# Mutating a nanobody against a Chitinophagaceae lipocalin-like protein

The target is a lipocalin-like domain-containing protein from Chitinophagaceae, or possibly one domain of it.

Target sequence: MKNILLFGFFFCTLAGCKKIIESTQENLVVKAMTDGQWKVTRFKRDTADVTANFAPYLFQFRTDNTVEALNNNAVESKGSWAADAAARTIVSSFNNNAALTLQLLNGTWTITNNSWTFVEAIQTVNGEVRTLRLDK

Starting nanobody, numbered sequentially: QVQLVESGGGLVQAGGSLRLSCGASGTDDTFDVMGWYRQASGKQRELVASILSVGFTNYADSVKGRFTISRDNAKNTVYLQMNSLKPEDTAVYYCKAILIERRSSDEYWGQGTQVTVSS

Structure prediction before any mutation:
């Protein structure tokens, strides 16, 4: 129930309650990324919606810092990824031999919202704002 | 052909510091992922820290603020600076490196170096 978490901020010292809640959410984000496969359900480049380019892909993140882009249940490309739970960032890197659509995922993403089943993130690349949503 | 060689382990008192190094030979390729894992007696091997070729780092919660991973891509070398060491940091520390091809990856491990932290 969400109300207990909100009141938890008020029951503890400000620093202590915030630290505990942030640590728990960050750990869940890391665990959620490696549990199951993800689909891109929103990708915008400024105002341009290019989500359809990601339609064939599922993504499997692994604890060894690799990620697989699956196309029709077969690995098309592997890349690297990492997360910094304290900073709420995820980085990914597909090399130059990957499809250009996959290379749009490159760079450092700031998580703006998340649960066990979705992640929303944002980054700016040379002035272009990119927004991303992943769903299980 | 690819070989990872670790150095810098040893015995240190609690509160002390060690710097681990791991150099690669047998390839000119830059590894996509390099990292340090550790295995204490009777426990499973666990990630300590990893670093991507683009410089992004990740740390186990138990070492955040005390350990710093870094790499020198020109030397194909990864480092782990371990400060404020505790007895629970005692373990064999392994260097790991990953080269990613398009659809596959190759994984390499060092032989391990013992770190022992006495109280």
């Amino acid at each position: 129930m969400k109300n207990i978490l909100l009141f938890g901020f008020f029951f503890c010292t400000l620093a202590g309650c915030k630290k505990i809640i942030e640590s728990t959410q960050e750990n869940l984000v890391v665990k959620a990324m490696t549990d199951g496969q993800w689909k891109v359900t929103r990708f915008k480049r400024d105002t341009a919606d290019v989500t359809a380019n990601f339609a064939p892909y599922l993504f499997q993140f692994r604890t060894d810092n690799t990620v697989e882009a699956l196309n029709n249940n077969a690995v098309e490309s592997k890349g690297s990824w990492a997360a910094d739970a304290a900073a709420r960032t995820i980085v990914s890197s597909f090399n130059n031999n990957a499809a250009l659509t996959l290379q749009l995922l490159n760079g450092t993403w700031t998580i703006t919202n998340n649960s066990w089943t979705f992640v929303e993130a944002i980054q700016t690349v040379n002035g272009e704002v990119r927004t991303l949503r992943l769903d299980k | 052909q690819v070989q990872l060689v670790e150095s810098g382990g040893g015995l240190v008192q609690a509160g002390g510091s060690l710097r681990l190094s791991c150099g690669a030979s047998g390839t000119d390729d830059t590894f996509d992922v390099m990292g340090w894992y550790r295995q204490a007696s009777g426990k499973q091997r666990e990630l300590v820290a990893s670093i991507l070729s683009v410089g992004f780092t990740n740390y186990a919660d138990s070492v955040k603020g005390r350990f710093t991973i870094s790499r020198d891509n020109a030397k194909n070398t990864v480092y782990l600076q371990m400060n404020s060491l505790k007895p629970e940091d005692t373990a064999v520390y392994y260097c790991k490196a990953i080269l990613i091809e398009r659809r596959s990856s190759d994984e390499y491990w060092g032989q391990g170096t013992q770190v022992t932290v006495s109280s």

All structures and mutation effects here come from computation, not from experiment.

## Mutant 1

What does Ile98→Pro + Ser105→Ile in the nanobody's CDR3 do?

It ranks far below the starting design, our first baseline, and has no reliable pose. Ile98 normally rests against target Asp64 and Thr66, while Ser105 hydrogen-bonds to target Lys78. Proline constrains the backbone and isoleucine lacks a hydroxyl, so either could be responsible.

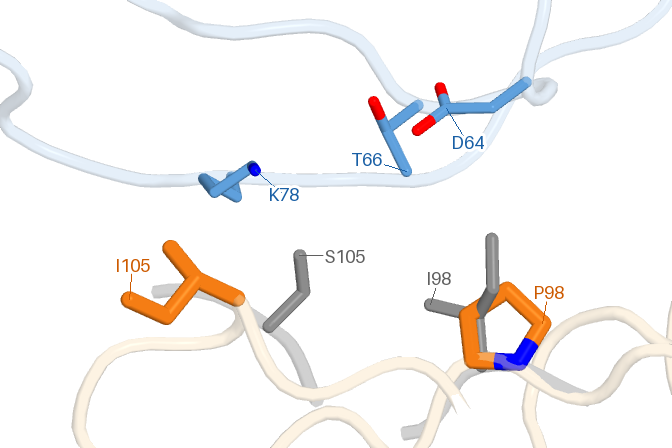
Ile98→Pro + Ser105→Ile overlaid on the baseline pose near target Asp64, Thr66 and Lys78, with old side chains gray, new ones orange and target residues blue. Throughout, dashed lines are the polar contacts of just the one model drawn; the discussion ignores those that don't recur across predictions.

## Mutant 2

How does Leu52→Ile in CDR2 + Arg102→Asp in CDR3 fare?

Computed binding goes up, making this the baseline. Leu52 lies against target Ser80, Trp81 and Ala82; isoleucine meets Asn65 and Ala82. Asp102 keeps arginine's backbone hydrogen bond with target Lys78 and its packing against Asn97, and adds hydrogen bonds to the amides Asn95 and Asn97. Those bonds may help, but neither mutation is tested alone.

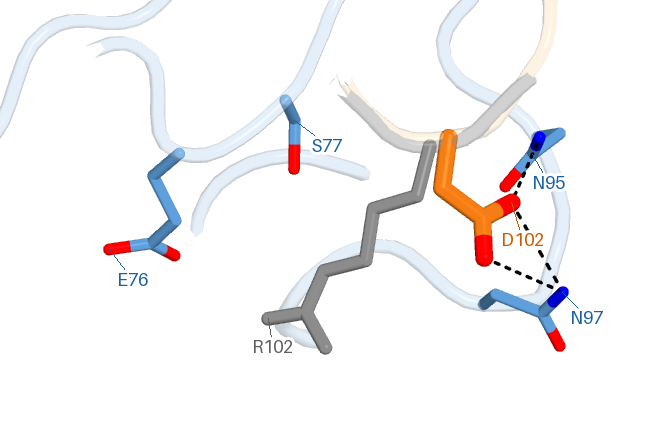
Arg102→Asp beside target Glu76, Ser77, Asn95 and Asn97.

## Mutant 3

What happens with Ser105→Asn in CDR3?

The predicted effect is strongly negative. Asparagine still touches target Lys78 but loses serine's hydrogen bond, and binder Ile52 loses contact with target Ala82. Polarity alone seems insufficient: the longer side chain probably misplaces its bonding groups.

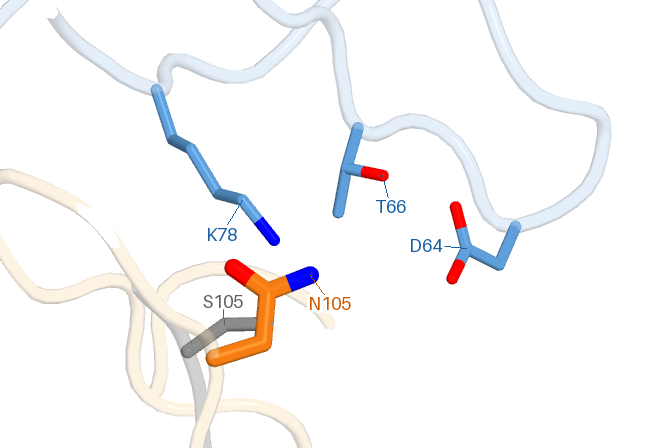
Ser105→Asn with target Asp64, Thr66 and Lys78.

## Mutant 4

What is the effect of Ile52→Glu in CDR2?

Computed binding drops sharply, and the model finds no dependable pose. Isoleucine fits against target Asn65 and Ala82, where a carboxylate would probably shed water without finding a positive partner.

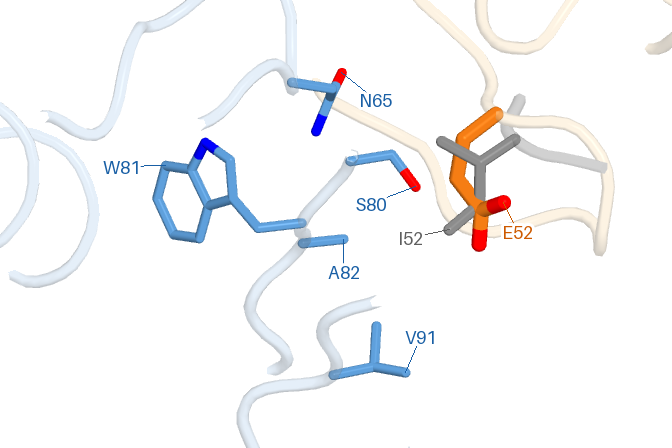
Ile52→Glu amid target Asn65, Ser80, Trp81, Ala82 and Val91.

## Mutant 5

Where does the CDR3 combination Ile98→Thr + Ser105→Asn + Glu107→Ser rank?

Far lower, with its placement on the target uncertain. It removes Glu107's negative charge from near target Asp64, but also shrinks the side chain covering Asp64 and Thr66 and replaces the serine bonded to Lys78. Ser105→Asn is damaging alone and may suffice to explain this.

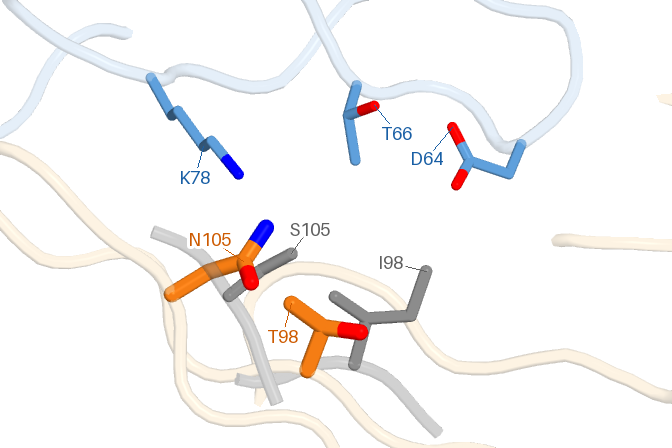
Ser105→Asn and Ile98→Thr near target Asp64, Thr66 and Lys78.

## Mutant 6

How does Ser105→Thr compare with the baseline?

It is predicted to weaken binding, though less than asparagine does. Threonine retains a hydroxyl, yet loses the hydrogen bond to target Lys78 and only grazes that residue and Thr66. Its extra methyl may keep the hydroxyl out of position.

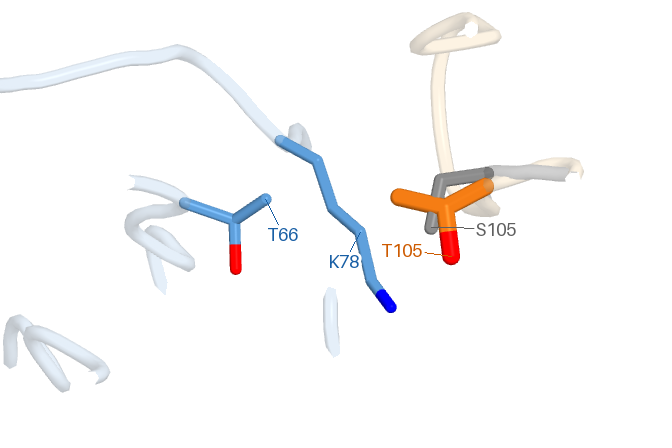
Ser105→Thr beside target Thr66 and Lys78.

## Mutant 7

What follows from Phe56→Val + Asn58→Arg in CDR2 + Asp102→Leu in CDR3?

The mutant is expected to be a stronger binder and becomes the baseline. Val56 keeps target Ala82 but gives up Val91. Whereas Asn58 has no lasting contact, the longer arginine reaches target Val30 and hydrogen-bonds to the Thr63 backbone.

Leu102 trades aspartate's bonds to target Asn95 and Asn97 for added packing against Ala98, retaining the Asn97 contact and the Lys78 backbone bond. Binder Glu107 also no longer sits near target Asp64. The credit cannot be divided among the three mutations.

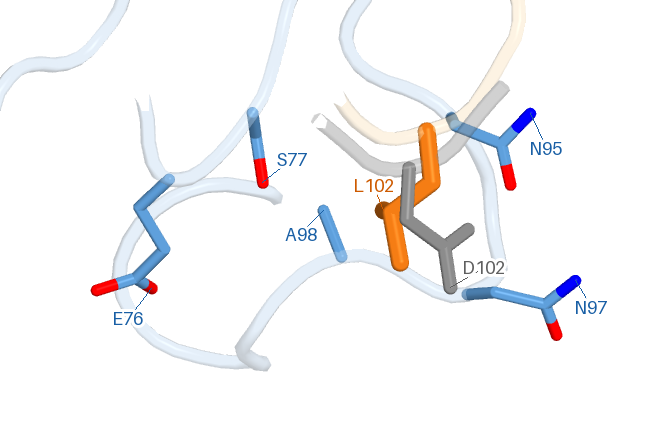
Asp102→Leu with target Glu76, Ser77, Asn95, Asn97 and Ala98.

## Mutant 8

What does Ser105→Tyr do?

It ranks much lower. Tyrosine still lies against target Lys78, but its hydroxyl bonds to Asp64 instead, and binder Glu107 again approaches that like-charged residue. The new hydrogen bond apparently cannot replace serine's short link to Lys78.

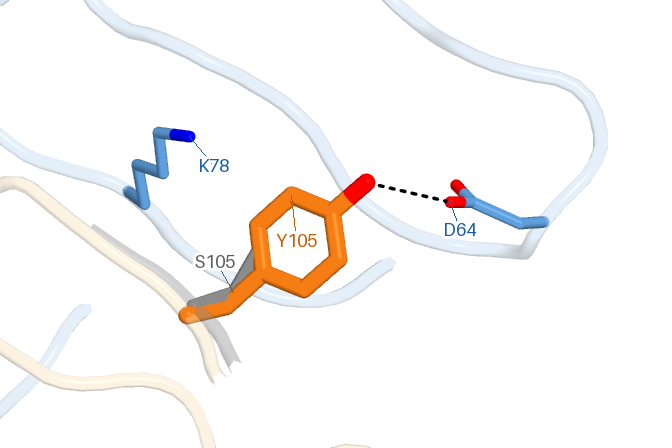
Ser105→Tyr with target Asp64 and Lys78.

## Mutant 9

How does Ile52→Leu + Val54→Thr + Val56→Phe in CDR2 perform?

Computed binding goes down. The two restored starting residues touch more of the target: Leu52 adds Ser80 and Trp81, and Phe56 adds Val91. Thr54, however, loses valine's faint contact with Val91. Broader contact does not guarantee a better fit, and the cause remains unresolved.

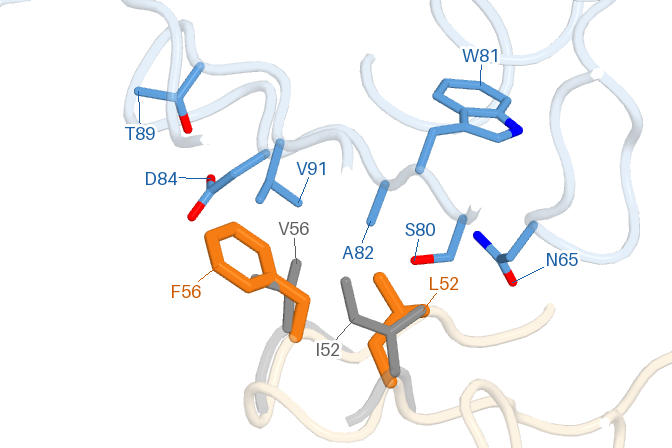
Ile52→Leu and Val56→Phe facing target Asn65, Ser80, Trp81, Ala82, Asp84, Thr89 and Val91.

## Mutant 10

What comes of Tyr59→Val in CDR2 + Lys96→Gly in CDR3?

The pair is predicted to weaken binding greatly. Tyr59 only brushes target Asn27, as Lys96 does Asp64, and neither replacement holds a contact. Such small losses hardly explain the result; these residues may support the nanobody's own shape, or lysine may offset nearby negative charge.

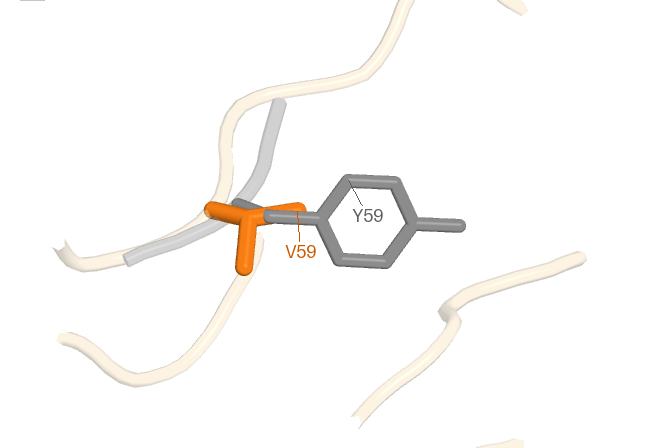
Tyr59→Val, with no target residue close enough to draw.

## Mutant 11

Where does Val33→Pro in CDR1 + Ile52→Val in CDR2 rank?

Below the baseline. Both positions still meet target Asn65, and Val52 keeps Ala82. Elsewhere, binder Asp32 gains a hydrogen bond to target Ser80 and binder Val54 settles against Val91, but binder Lys64 leaves target Ser23 and binder Glu107 nears Asp64. These shifts suggest an altered fit that either mutation could cause.

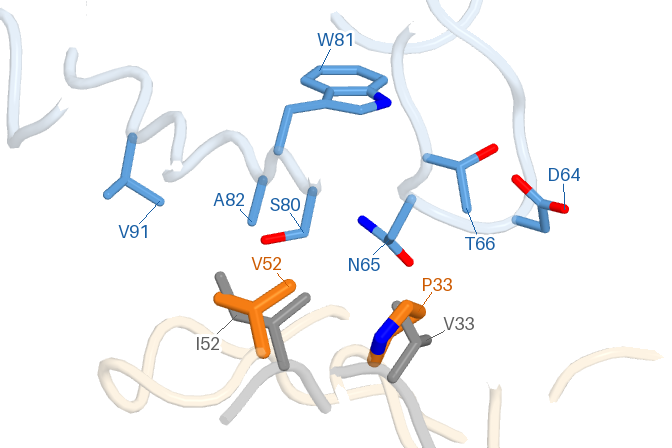
Ile52→Val and Val33→Pro among target Asp64, Asn65, Thr66, Ser80, Trp81, Ala82 and Val91.

## Mutant 12

What about Asp29→Leu in CDR1?

Computed binding is essentially unchanged, and the baseline stays. Neither side chain contacts the target consistently, which probably explains why swapping a charge for a hydrocarbon matters so little.

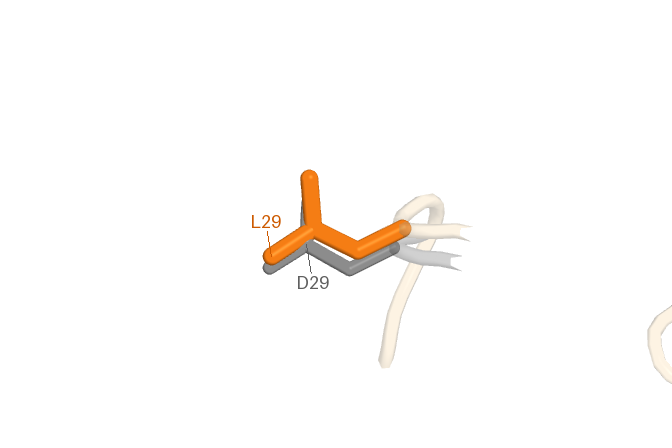
Asp29→Leu, with no target residue within drawing range.

## Mutant 13

How does Ile100→Thr in CDR3 fare?

It is expected to be a much weaker binder. Isoleucine spans target Lys78, Gly79 and Ser80, whereas threonine reaches only Lys78. Binder Arg103 gains contact with target Glu76, but binder Leu102 loses Asn97 and binder Lys64 loses Ser23. Glycine leaves the target's strand exposed, so a larger nonpolar side chain probably covers it better.

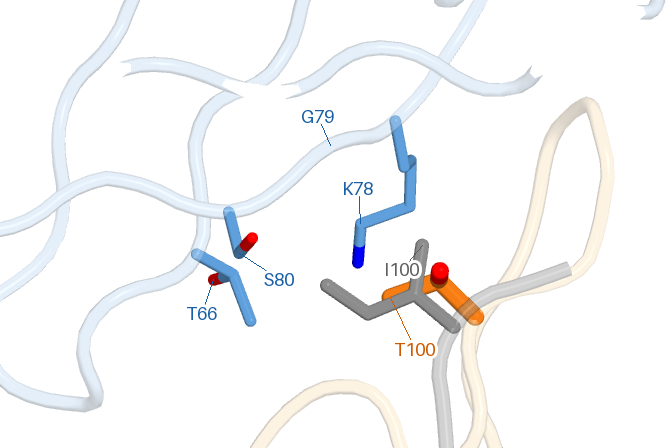
Ile100→Thr beside target Thr66, Lys78, Gly79 and Ser80.

## Mutant 14

What does Leu102→Phe in CDR3 do?

The predicted effect is negative. The backbone bond with target Lys78 and the packing against Asn97 survive, but the Ala98 contact disappears. The flat ring may follow this target loop less closely than leucine does.

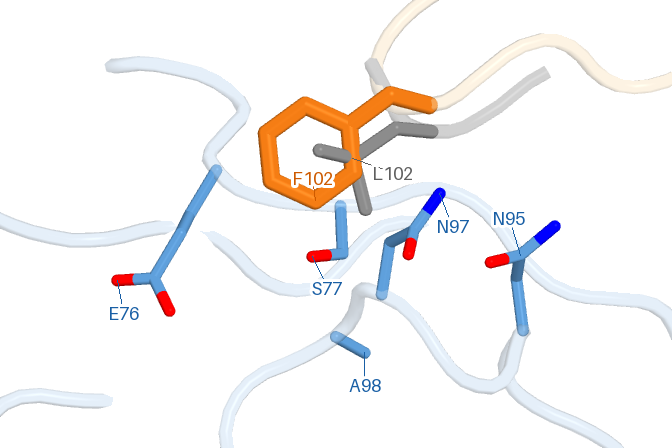
Leu102→Phe with target Glu76, Ser77, Asn95, Asn97 and Ala98.

## Mutant 15

What happens with Val54→Gln in CDR2?

It is predicted to strengthen binding and becomes the baseline. Valine scarcely reaches target Val91, while the longer glutamine packs against it. Reach is the likely advantage, consistent with short Thr54 making no lasting contact in mutant 9.

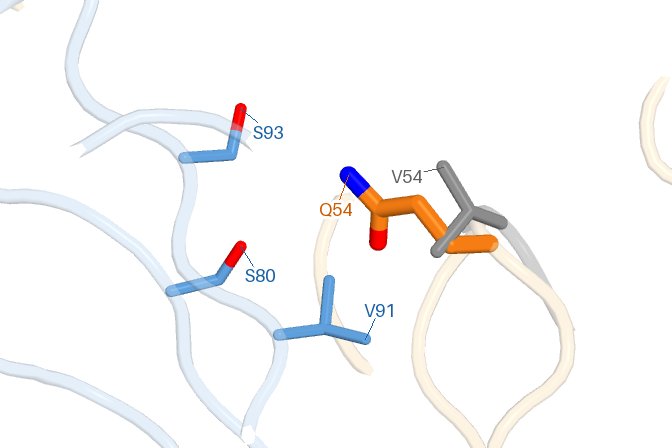
Val54→Gln near target Ser80, Val91 and Ser93.

## Mutant 16

How does Val56→Glu + Tyr59→Phe in CDR2 + Ser104→Trp in CDR3 compare?

It ranks far lower. Glu56 keeps the contacts valine now makes with target Ala82 and Val91, but brings negative charge close to Asp84. Positions 59 and 104 still only skim target Asn27 and Lys78, respectively. Repulsion is a plausible cause, though it is not tested separately.

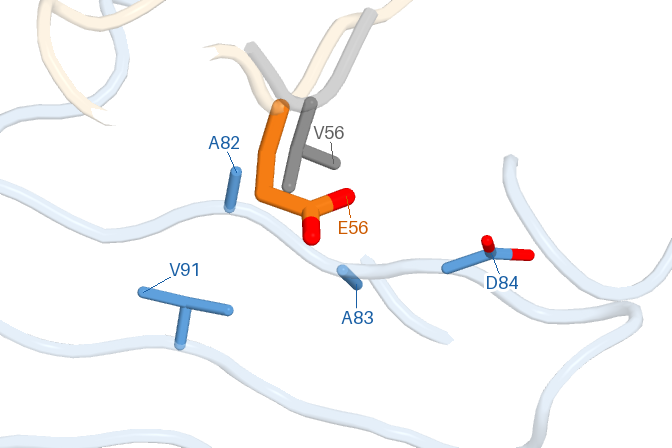
Val56→Glu with target Ala82, Ala83, Asp84 and Val91.

## What this target wants

Mutant 15 is the best design overall. It carries Leu52→Ile + Val54→Gln + Phe56→Val + Asn58→Arg + Arg102→Leu, has a confidently modelled interface and ranks far above the start.

Final sequence: QVQLVESGGGLVQAGGSLRLSCGASGTDDTFDVMGWYRQASGKQRELVASIISQGVTRYADSVKGRFTISRDNAKNTVYLQMNSLKPEDTAVYYCKAILIELRSSDEYWGQGTQVTVSS

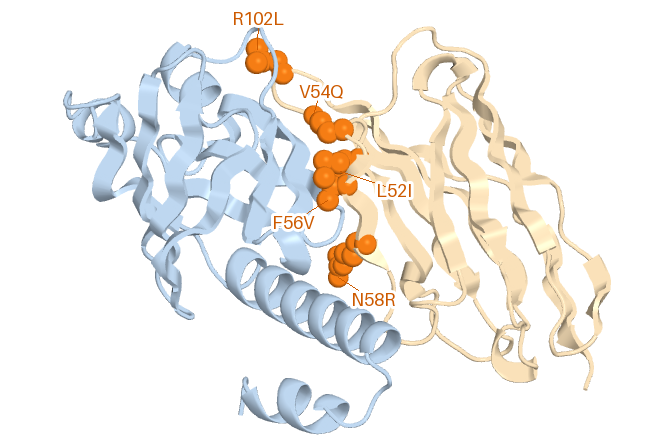
The final complex, with the target pale blue, the binder pale orange and side chains that differ from the start as orange spheres.

In CDR3, the predictions favor small Ser105 bonded to target Lys78, nonpolar Ile100 across Lys78 to Ser80, and Leu102 against Asn95, Asn97 and Ala98, its backbone also bonded to Lys78. Ile98 covers target Asp64 and Thr66, though it is never changed alone.

In CDR2, they favor aliphatic Ile52 and Val56 over target Ala82 and Val91, with Gln54 long enough to reach Val91, and Arg58 extending to Val30 and the Thr63 backbone. Binder Val33 and Ser50 hold target Asn65, while framework Asp61 bonds to Ser23 and Asn27, and framework Lys64 touches Ser23.

The predictions disfavor every tested replacement of Ser105, glutamate at 52, threonine at 100 and phenylalanine at 102. Less certainly, they argue against negative charge near target Asp84 and against stripping back binder Tyr59 and Lys96 together.